User: What chemical problem does this site on the DUF5753 domain-containing protein from Deinococcus pose for an antibody Fv?

Target: MGWRIFATAEIRDSHATLYLTPQQTVCLRAKAGEALLLDRAYATVEDAIMDAAVQPQLPQPLYDALLDAVERRSHAEAEELRWTPQWPDDS

Starting Fv: VH: QVQLLESGAVLARPGTSVKISCKASGFTSTSDSIHWVKQRPGQGLEWIGGNIGGPDVIMYDPKFQGRVTITADTSTSTVFMELSSLRSEDTAVYYCARILNNTLAYWGQGTLVTVSS VL: DIQMTQSPSSLSASVGDRVTITCKASQDISGLLSWYQQKPEKAPKSLIYYADRLEDGVPSRFSGSGSGTDYTLTISSLQPEDFATYYCLQNYETPFTFGGGTKVEIK

Structure prediction before any mutation:
């Protein structure tokens, strides 16, 4: 299994990527220009979205775009994958 | 609004190296999610590699592993691709492009690398 | 690695024709397929992402469809500016792979 880009979002100079490792760890990385806003690993996509929702440094329009991208992707893919919660390796 | 500006064309001899650049500018100027695509004259597109999303998370197609190195200078929002041990089949246009919505949404103008015989 | 088989490799068509181009993946790619148009001496241009979503500014005569392993790009009424080479790309998992391309020529 290779690496997968699950969802991306951008608004003005802010960019976010949600991606999966071959071990199915969920990673969320967000930047404003080159300034790092968030770079964390999670067990599930839901955990990543819940954490992003409480990060005051994430612009609300970026979070909204990311959530929309995740919902779009989750509809097509989540039913096939049968998401199972697991802890990130760095917990 | 994103622009990707690549460095100029290169004429190189076999056995040498070339390093080409891709500078991101505009509203979304981050060096993240920049990928490289090769196109030989009269031929199709070929994904070389790119930044998947984490720091130093750079993946390559196995066909290029070992000869290609992708790096970034975040102080200038510039991504580099270095290709070593050049041969005639490396003559191609090299594009940088940015991934958004699981597509290569923004493309550089291409850099022609010509390896002289 | 996921192989993408694009067909036909070339076709000749007249203005107004309906054109259909297919890509087949060697495994299920869950709709994570994009389509690109390339004119001579120009960078490719993104047309469609997520198999069926048109990029902004792409005319509605372009459409994408498919799921699983089988994907189709359709041009409902070919226009003079549509003579180009078209590529699919799977970006479901690395290494990302292009189809071989389809050259659409006049007549």
């Amino acid at each position: 299994m290779g690496w997968r880009i699950f969802a991306t979002a951008e608004i003005r100079d802010s960019h976010a990527t949600l991606y999966l490792t071959p071990q199915q760890t969920v990673c969320l990385r967000a930047k404003a220009g080159e300034a790092l806003l968030l770079d964390r690993a999670y067990a599930t996509v839901e955990d990543a979205i819940m954490d992003a929702a409480v990060q005051p440094q994430l612009p609300q329009p970026l979070y909204d775009a990311l959530l929309d991208a995740v919902e779009r992707r989750s509809h097509a893919e989540a039913e096939e994958l049968r998401w199972t919660p697991q802890w990130p390796d760095d917990s | 609004q994103v622009q990707l500006l690549e460095s100029g064309a290169v004429l190189a001899r076999p056995g040498t190296s070339v390093k080409i650049s891709c500078k991101a500018s505009g509203f979304t100027s981050t060096s993240d999610s920049i990928h490289w695509v090769k196109q030989r004259p009269g031929q199709g597109l070929e994904w070389i590699g790119g930044n998947i999303g984490g720091p130093d998370v750079i993946m390559y197609d196995p066909k290029f592993q070992g000869r290609v190195t992708i790096t970034a200078d975040t102080s200038t929002s510039t991504v580099f691709m270095e290709l070593s041990s050049l041969r005639s089949e490396d003559t191609a246009v090299y594009y940088c492009a940015r991934i958004l919505n699981n597509t290569l949404a923004y493309w550089g103008q291409g850099t022609l690398v010509t390896v002289s015989s | 690695d996921i192989q993408m088989t694009q067909s036909p490799s070339s076709l000749s068509a007249s203005v107004g024709d309906r054109v259909t181009i297919t890509c087949k993946a060697s495994q299920d790619i869950s709709g994570l397929l994009s389509w690109y148009q390339q004119k001579p001496e120009k960078a490719p241009k993104s047309l469609i992402y997520y198999a069926d979503r048109l990029e902004d500014g792409v005319p509605s005569r372009f459409s994408g469809s498919g799921s699983g392993t089988d994907y189709t790009l359709t041009i409902s009424s070919l226009q003079p500016e549509d003579f180009a080479t078209y590529y699919c790309l799977q970006n479901y998992e690395t290494p990302f792979t292009f189809g071989g391309g389809t050259k659409v020529e006049i007549k």

Reply: The site spans strands, loops and a helical stretch, mixing acidic and basic side chains with exposed hydrophobic ones. A binder has to cover the greasy parts while finding partners for both kinds of charge. All structures and binding effects here are computed predictions, with nothing measured. Numbering is sequential along each chain.

User: Is predicted binding stronger or weaker with VH Ile52Leu, in CDR-H2?

Reply: Weaker. Ile52 rests against the target's Ile5 and Tyr19, whereas leucine keeps Ile5 and trades Tyr19 for Trp3. VH Thr28 and Thr30 also lose contacts with target Glu10, Arg12 and His15. The two side chains are the same size, so the position of the branch probably matters. The starting Fv remains the working design.

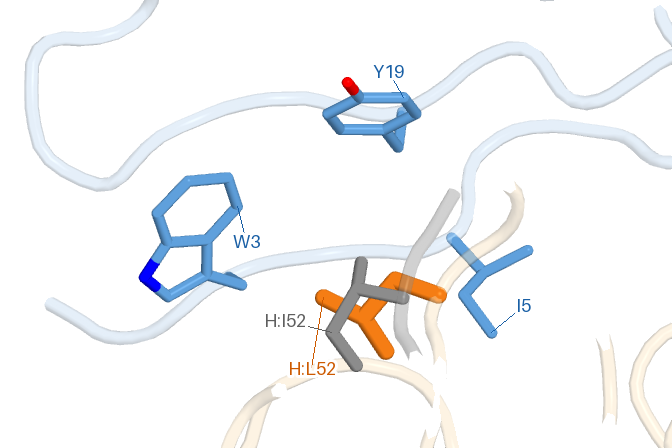
VH Ile52Leu beside target Trp3, Ile5 and Tyr19, with the old side chain gray, the new one orange and the target blue. Only one of the repeated predictions is pictured each time, with dashes for its possible hydrogen bonds; the text counts only contacts that most of the models share.

User: Does VH Val57Gly + Arg98Trp make this a weaker binder?

Reply: Yes, it is predicted to be weaker, and neither edit is kept. In CDR-H2, glycine gives up valine's contact with target Trp3. In CDR-H3, Arg98 has a salt bridge to target Glu10 and a hydrogen bond to His15, while tryptophan only grazes Glu10. CDR-H1 also loses contacts with target Arg12. Either edit could be responsible.

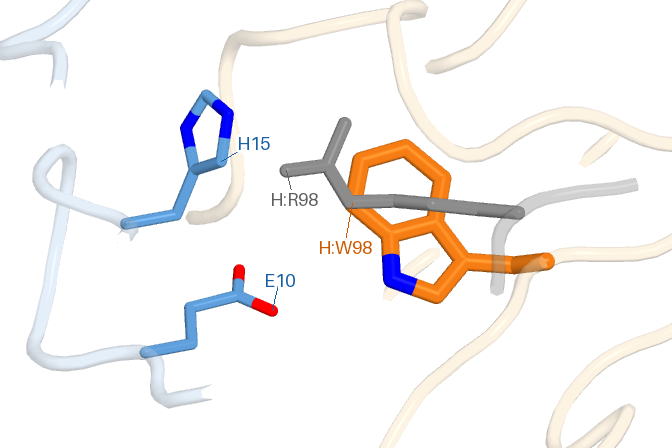
VH Arg98Trp with target Glu10 and His15.

User: Does the VH Leu100Ser + VL Ser30Arg mutant hold the target as well as before?

Reply: Yes, and even better in the prediction. In CDR-H3, Leu100 lies across target Thr8, Ala9 and Glu10, and serine replaces that with a hydrogen bond to Glu10. In CDR-L1, Ser30 hardly reaches target Glu80, but arginine forms a salt bridge with it and touches Glu77. Both edits give acidic groups a polar partner, though their shares of the gain can't be separated. Both enter the working design.

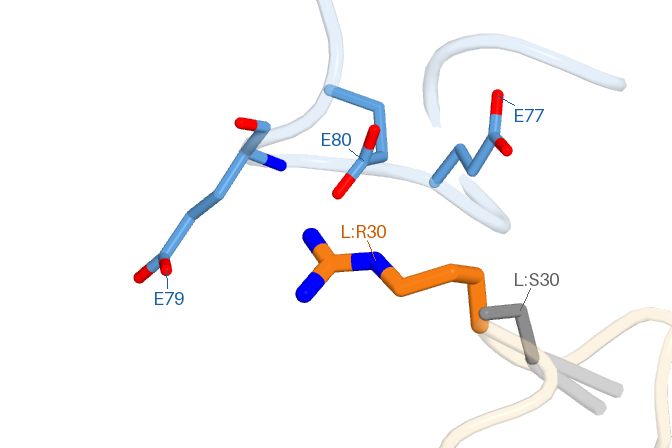
VL Ser30Arg with target Glu77, Glu79 and Glu80.

User: Say whether VL Arg53Tyr, in CDR-L2, raises binding.

Reply: It is predicted to. Arg53 puts a positive charge close to the target's Arg72, whereas tyrosine lays a neutral ring against it, which probably relieves repulsion. VL Arg30 also gains a salt bridge to target Glu77, although VH Asp56 loses one to Arg29. Tyr53 joins the working design.

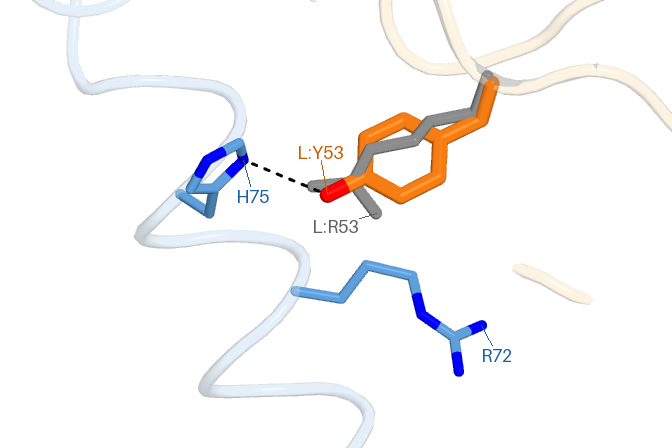
VL Arg53Tyr with target Arg72 and His75, the old binder laid onto the new pose.

User: Is VH Gly53Ser, in CDR-H2, likely to hurt the interaction?

Reply: Yes, the prediction is far weaker binding, so glycine stays. Its backbone hydrogen-bonds to target Arg29, while serine bonds to Thr17 instead. Nearby, VH Asp32 loses its salt bridge to target Arg29 and its close fit against Lys31, and VH Ser31 loses a hydrogen bond to Glu34. Even a small side chain seems to disturb this polar cluster.

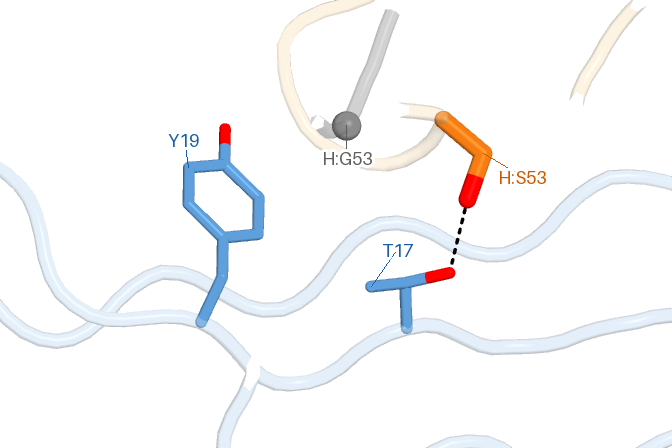
VH Gly53Ser with target Thr17 and Tyr19.

User: Which word fits predicted binding for VH Asn101Asp, in CDR-H3: stronger or weaker?

Reply: Weaker, by a wide margin, and the edit is dropped. Aspartate keeps the backbone hydrogen bond to target Thr8 and even adds a salt bridge to Arg72, while VH Ile52 loses touch with Trp3. These contacts don't explain so large a fall. Stripping water from a carboxylate may cost more here than the bridge repays.

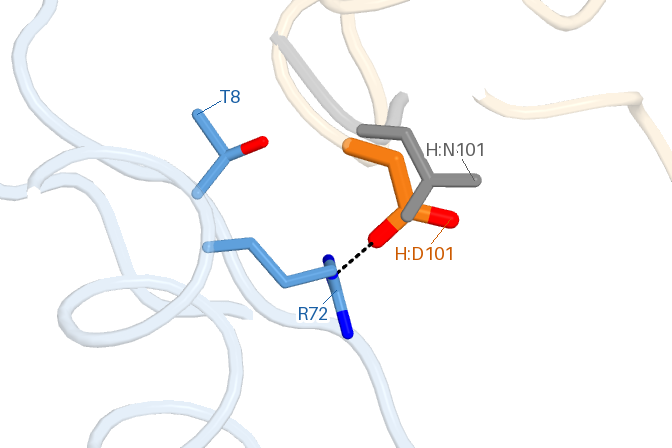
VH Asn101Asp with target Thr8 and Arg72.

User: Does VH Gly53Ile weaken binding?

Reply: Yes, greatly, according to the prediction. Isoleucine presses against target His15 and Thr17, the backbone bond to Arg29 goes, and the pose shifts. VH Pro55 and Asp56 find new contacts, but VH Ser31 and Asp32 lose the same ones as with serine. Since a polar and a hydrophobic replacement both fare badly, this position probably needs glycine's small size or backbone freedom. The working design keeps it.

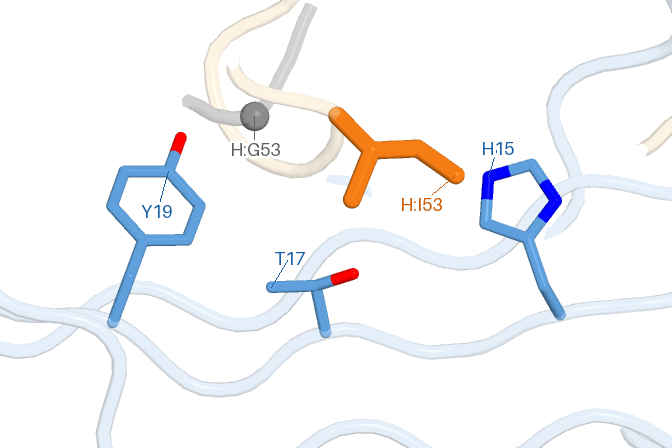
VH Gly53Ile with target His15, Thr17 and Tyr19.

User: Does the VH Gly54Val + VL Glu93Ser mutant hold on as well as the working design?

Reply: No, its predicted hold is far poorer, so it is set aside. In CDR-H2, Gly54 only brushes target Arg29. Valine reaches Trp3 and Tyr19, but VH Ile52 and Val57 lose Tyr19, which suggests crowding. In CDR-L3, Glu93 lies against target Gly2 and Arg4 and forms a salt bridge with the latter, while serine makes only glancing contact. Neither edit can be singled out.

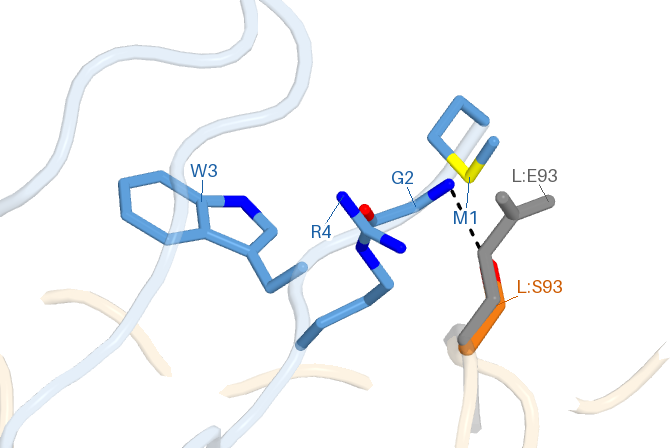
VL Glu93Ser with target Met1, Gly2, Trp3 and Arg4.

User: Say whether VL Arg30Ser + Tyr53Lys raises binding.

Reply: It doesn't; it lowers predicted binding. Ser30 still touches target Glu77 but cannot make arginine's salt bridge. Lys53 has no stable contact where tyrosine leans on target Arg72, and it brings positive charge back to that region. Both changes plausibly contribute, and the working design retains Arg30 and Tyr53.

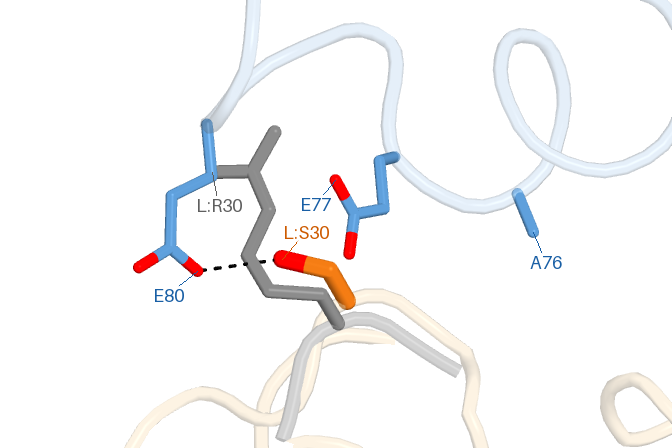
VL Arg30Ser with target Ala76, Glu77 and Glu80.

User: Is VH Thr30Tyr, in CDR-H1, likely to harm the interaction?

Reply: No, predicted binding stays about the same. Threonine touches target His15, while tyrosine lies against Glu34 and bonds to it through the backbone. VH Ser29 and Ser31 gain hydrogen bonds to target Gly33 and Lys31. The new contacts seem only to balance the old, and Thr30 stays.

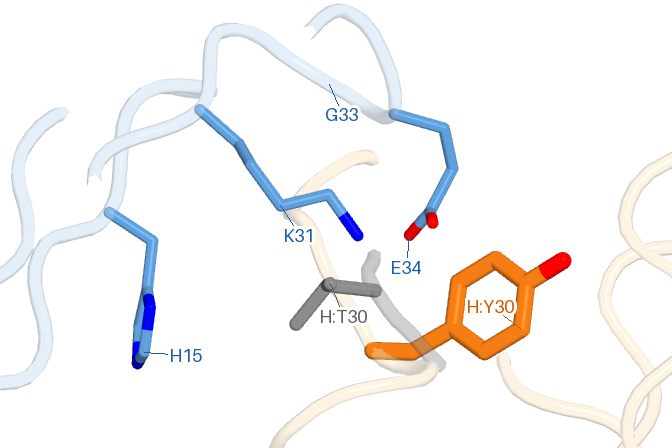
VH Thr30Tyr with target His15, Lys31, Gly33 and Glu34.

User: For VL Phe96Tyr, in CDR-L3, is binding expected to be stronger or weaker?

Reply: Much weaker, in the prediction. Phenylalanine sits against target Ile5, which tyrosine scarcely reaches. VH Ile52 loses Ile5 and Tyr19, and VH Gly53 loses its bond to Arg29, despite new contacts elsewhere with target Arg4 and His75. The added hydroxyl probably fits poorly in this hydrophobic cluster, so Phe96 remains.

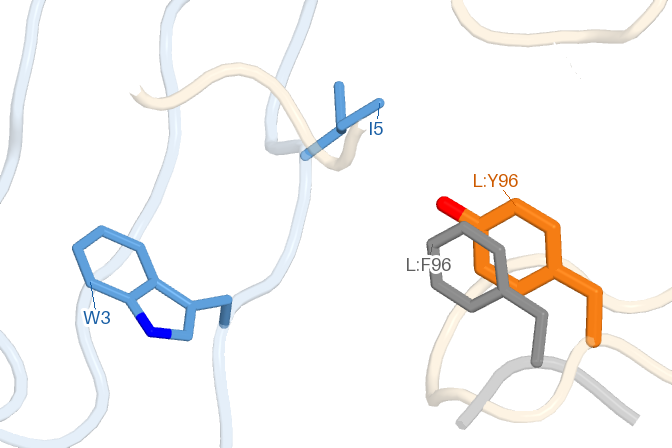
VL Phe96Tyr with target Trp3 and Ile5.

User: Does VH Ser31Tyr + VL Arg30Ser make a weaker binder?

Reply: Yes, predicted binding is weaker, and neither edit is adopted. In CDR-H1, Ser31 hydrogen-bonds to target Glu34 through both backbone and side chain, whereas tyrosine merely rests against it. VL Ser30 again gives up the salt bridge to target Glu77. Both mutants that remove Arg30 fare worse, which hints at its value, but each carries a second edit.

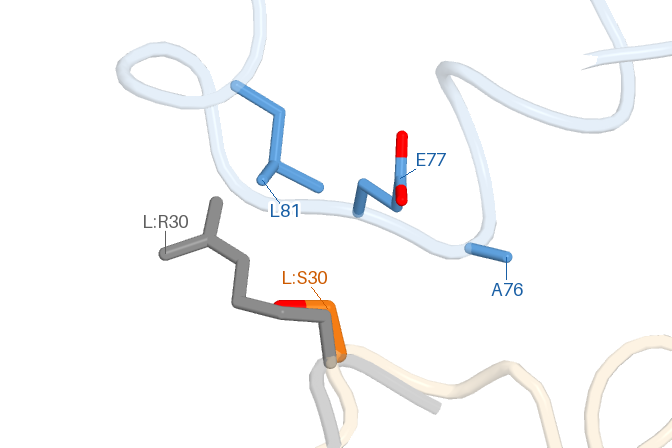
VL Arg30Ser with target Ala76, Glu77 and Leu81.

User: Does the VH Asn101Glu mutant keep its grip on the target?

Reply: No, it is predicted to hold far less well, and asparagine stays. The backbone bond to target Thr8 survives and no other contact changes, so the contacts offer no explanation. With aspartate giving a similar outcome, negative charge at this position is the likely problem.

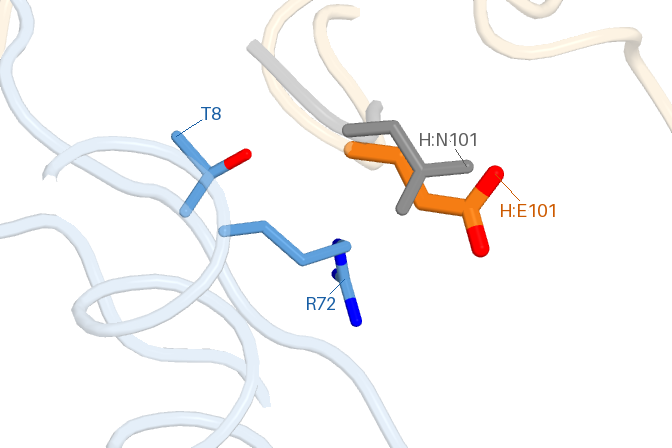
VH Asn101Glu with target Thr8 and Arg72.

User: Say whether VL Leu32Val, in CDR-L1, raises binding.

Reply: It does in the prediction, and valine enters the working design. Both side chains lie against target Arg73, so the visible gains are elsewhere. VL Tyr50 hydrogen-bonds to the backbone of target Phe6, and VH Thr28 gains close contact and a backbone bond with Arg12. The shorter side chain may let the Fv settle more snugly.

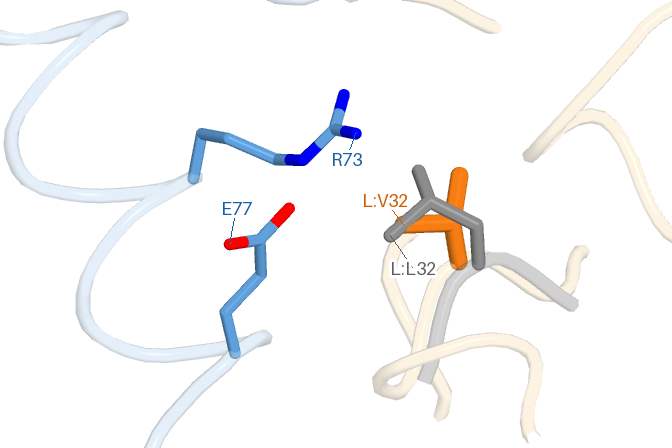
VL Leu32Val with target Arg73 and Glu77.

User: Is VH Asp32Tyr + VL Glu93Trp likely to hurt the interaction?

Reply: Yes, it is predicted to do far worse, and it is discarded. In CDR-H1, Asp32 forms salt bridges with target Arg29 and Lys31, while VL Glu93 lies against target Gly2 and Arg4. The mutant has no reliably modelled pose, so its contacts are unknown. Replacing two acids near basic residues with bulky rings is a plausible cause, but the blame can't be divided.

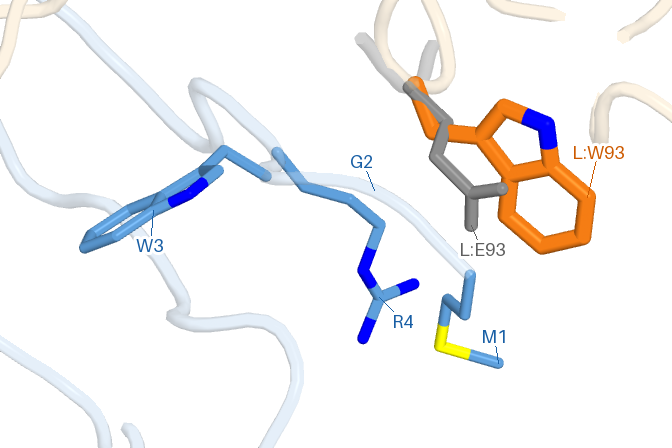
VL Glu93Trp with target Met1, Gly2, Trp3 and Arg4.

User: Which design comes out best overall?

Reply: The one carrying VH Leu100Ser + VL Ser30Arg + VL Leu32Val + VL Arg53Tyr. It is predicted to bind far better than the starting Fv, and its interface is modelled with confidence.

Its sequence: VH: QVQLLESGAVLARPGTSVKISCKASGFTSTSDSIHWVKQRPGQGLEWIGGNIGGPDVIMYDPKFQGRVTITADTSTSTVFMELSSLRSEDTAVYYCARISNNTLAYWGQGTLVTVSS VL: DIQMTQSPSSLSASVGDRVTITCKASQDIRGVLSWYQQKPEKAPKSLIYYADYLEDGVPSRFSGSGSGTDYTLTISSLQPEDFATYYCLQNYETPFTFGGGTKVEIK

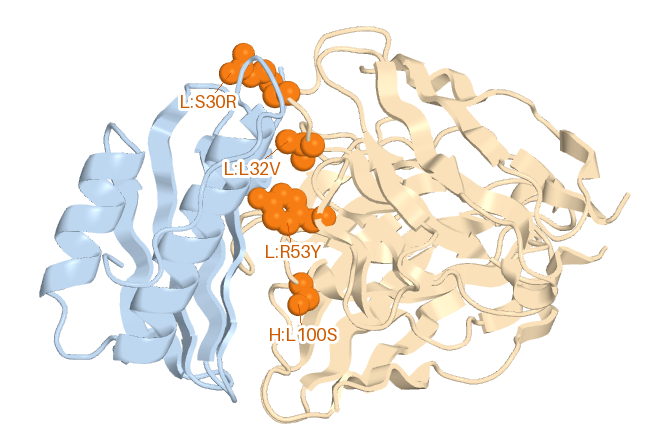
The whole final complex, with the target pale blue, the binder pale orange and side chains that differ from the start as orange spheres.

User: What does this target want from a binder?

Reply: The predictions favor a closely fitted hydrophobic cover for target Trp3, Ile5 and Tyr19, supplied by VH Ile52, Val57 and Met59 and VL Phe96. Around it, they favor matched polar partners: VH Asp32 for target Arg29 and Lys31, VH Ser31 for Glu34, VH Arg98 and Ser100 for Glu10, and VL Arg30 for Glu77. Much of the support for these pairings comes from mutants with two edits, so their individual worth is uncertain.

Along the target's helix, the predictions prefer a neutral aromatic ring at VL 53 beside Arg72 and a compact valine at VL 32 beside Arg73. They also favor keeping glycine at VH 53 and neutral asparagine at VH 101. The changes they disfavor are a side chain at VH 53, an acid at VH 101, a positive charge at VL 53, and even small alterations to the hydrophobic cover, such as leucine at VH 52 or tyrosine at VL 96.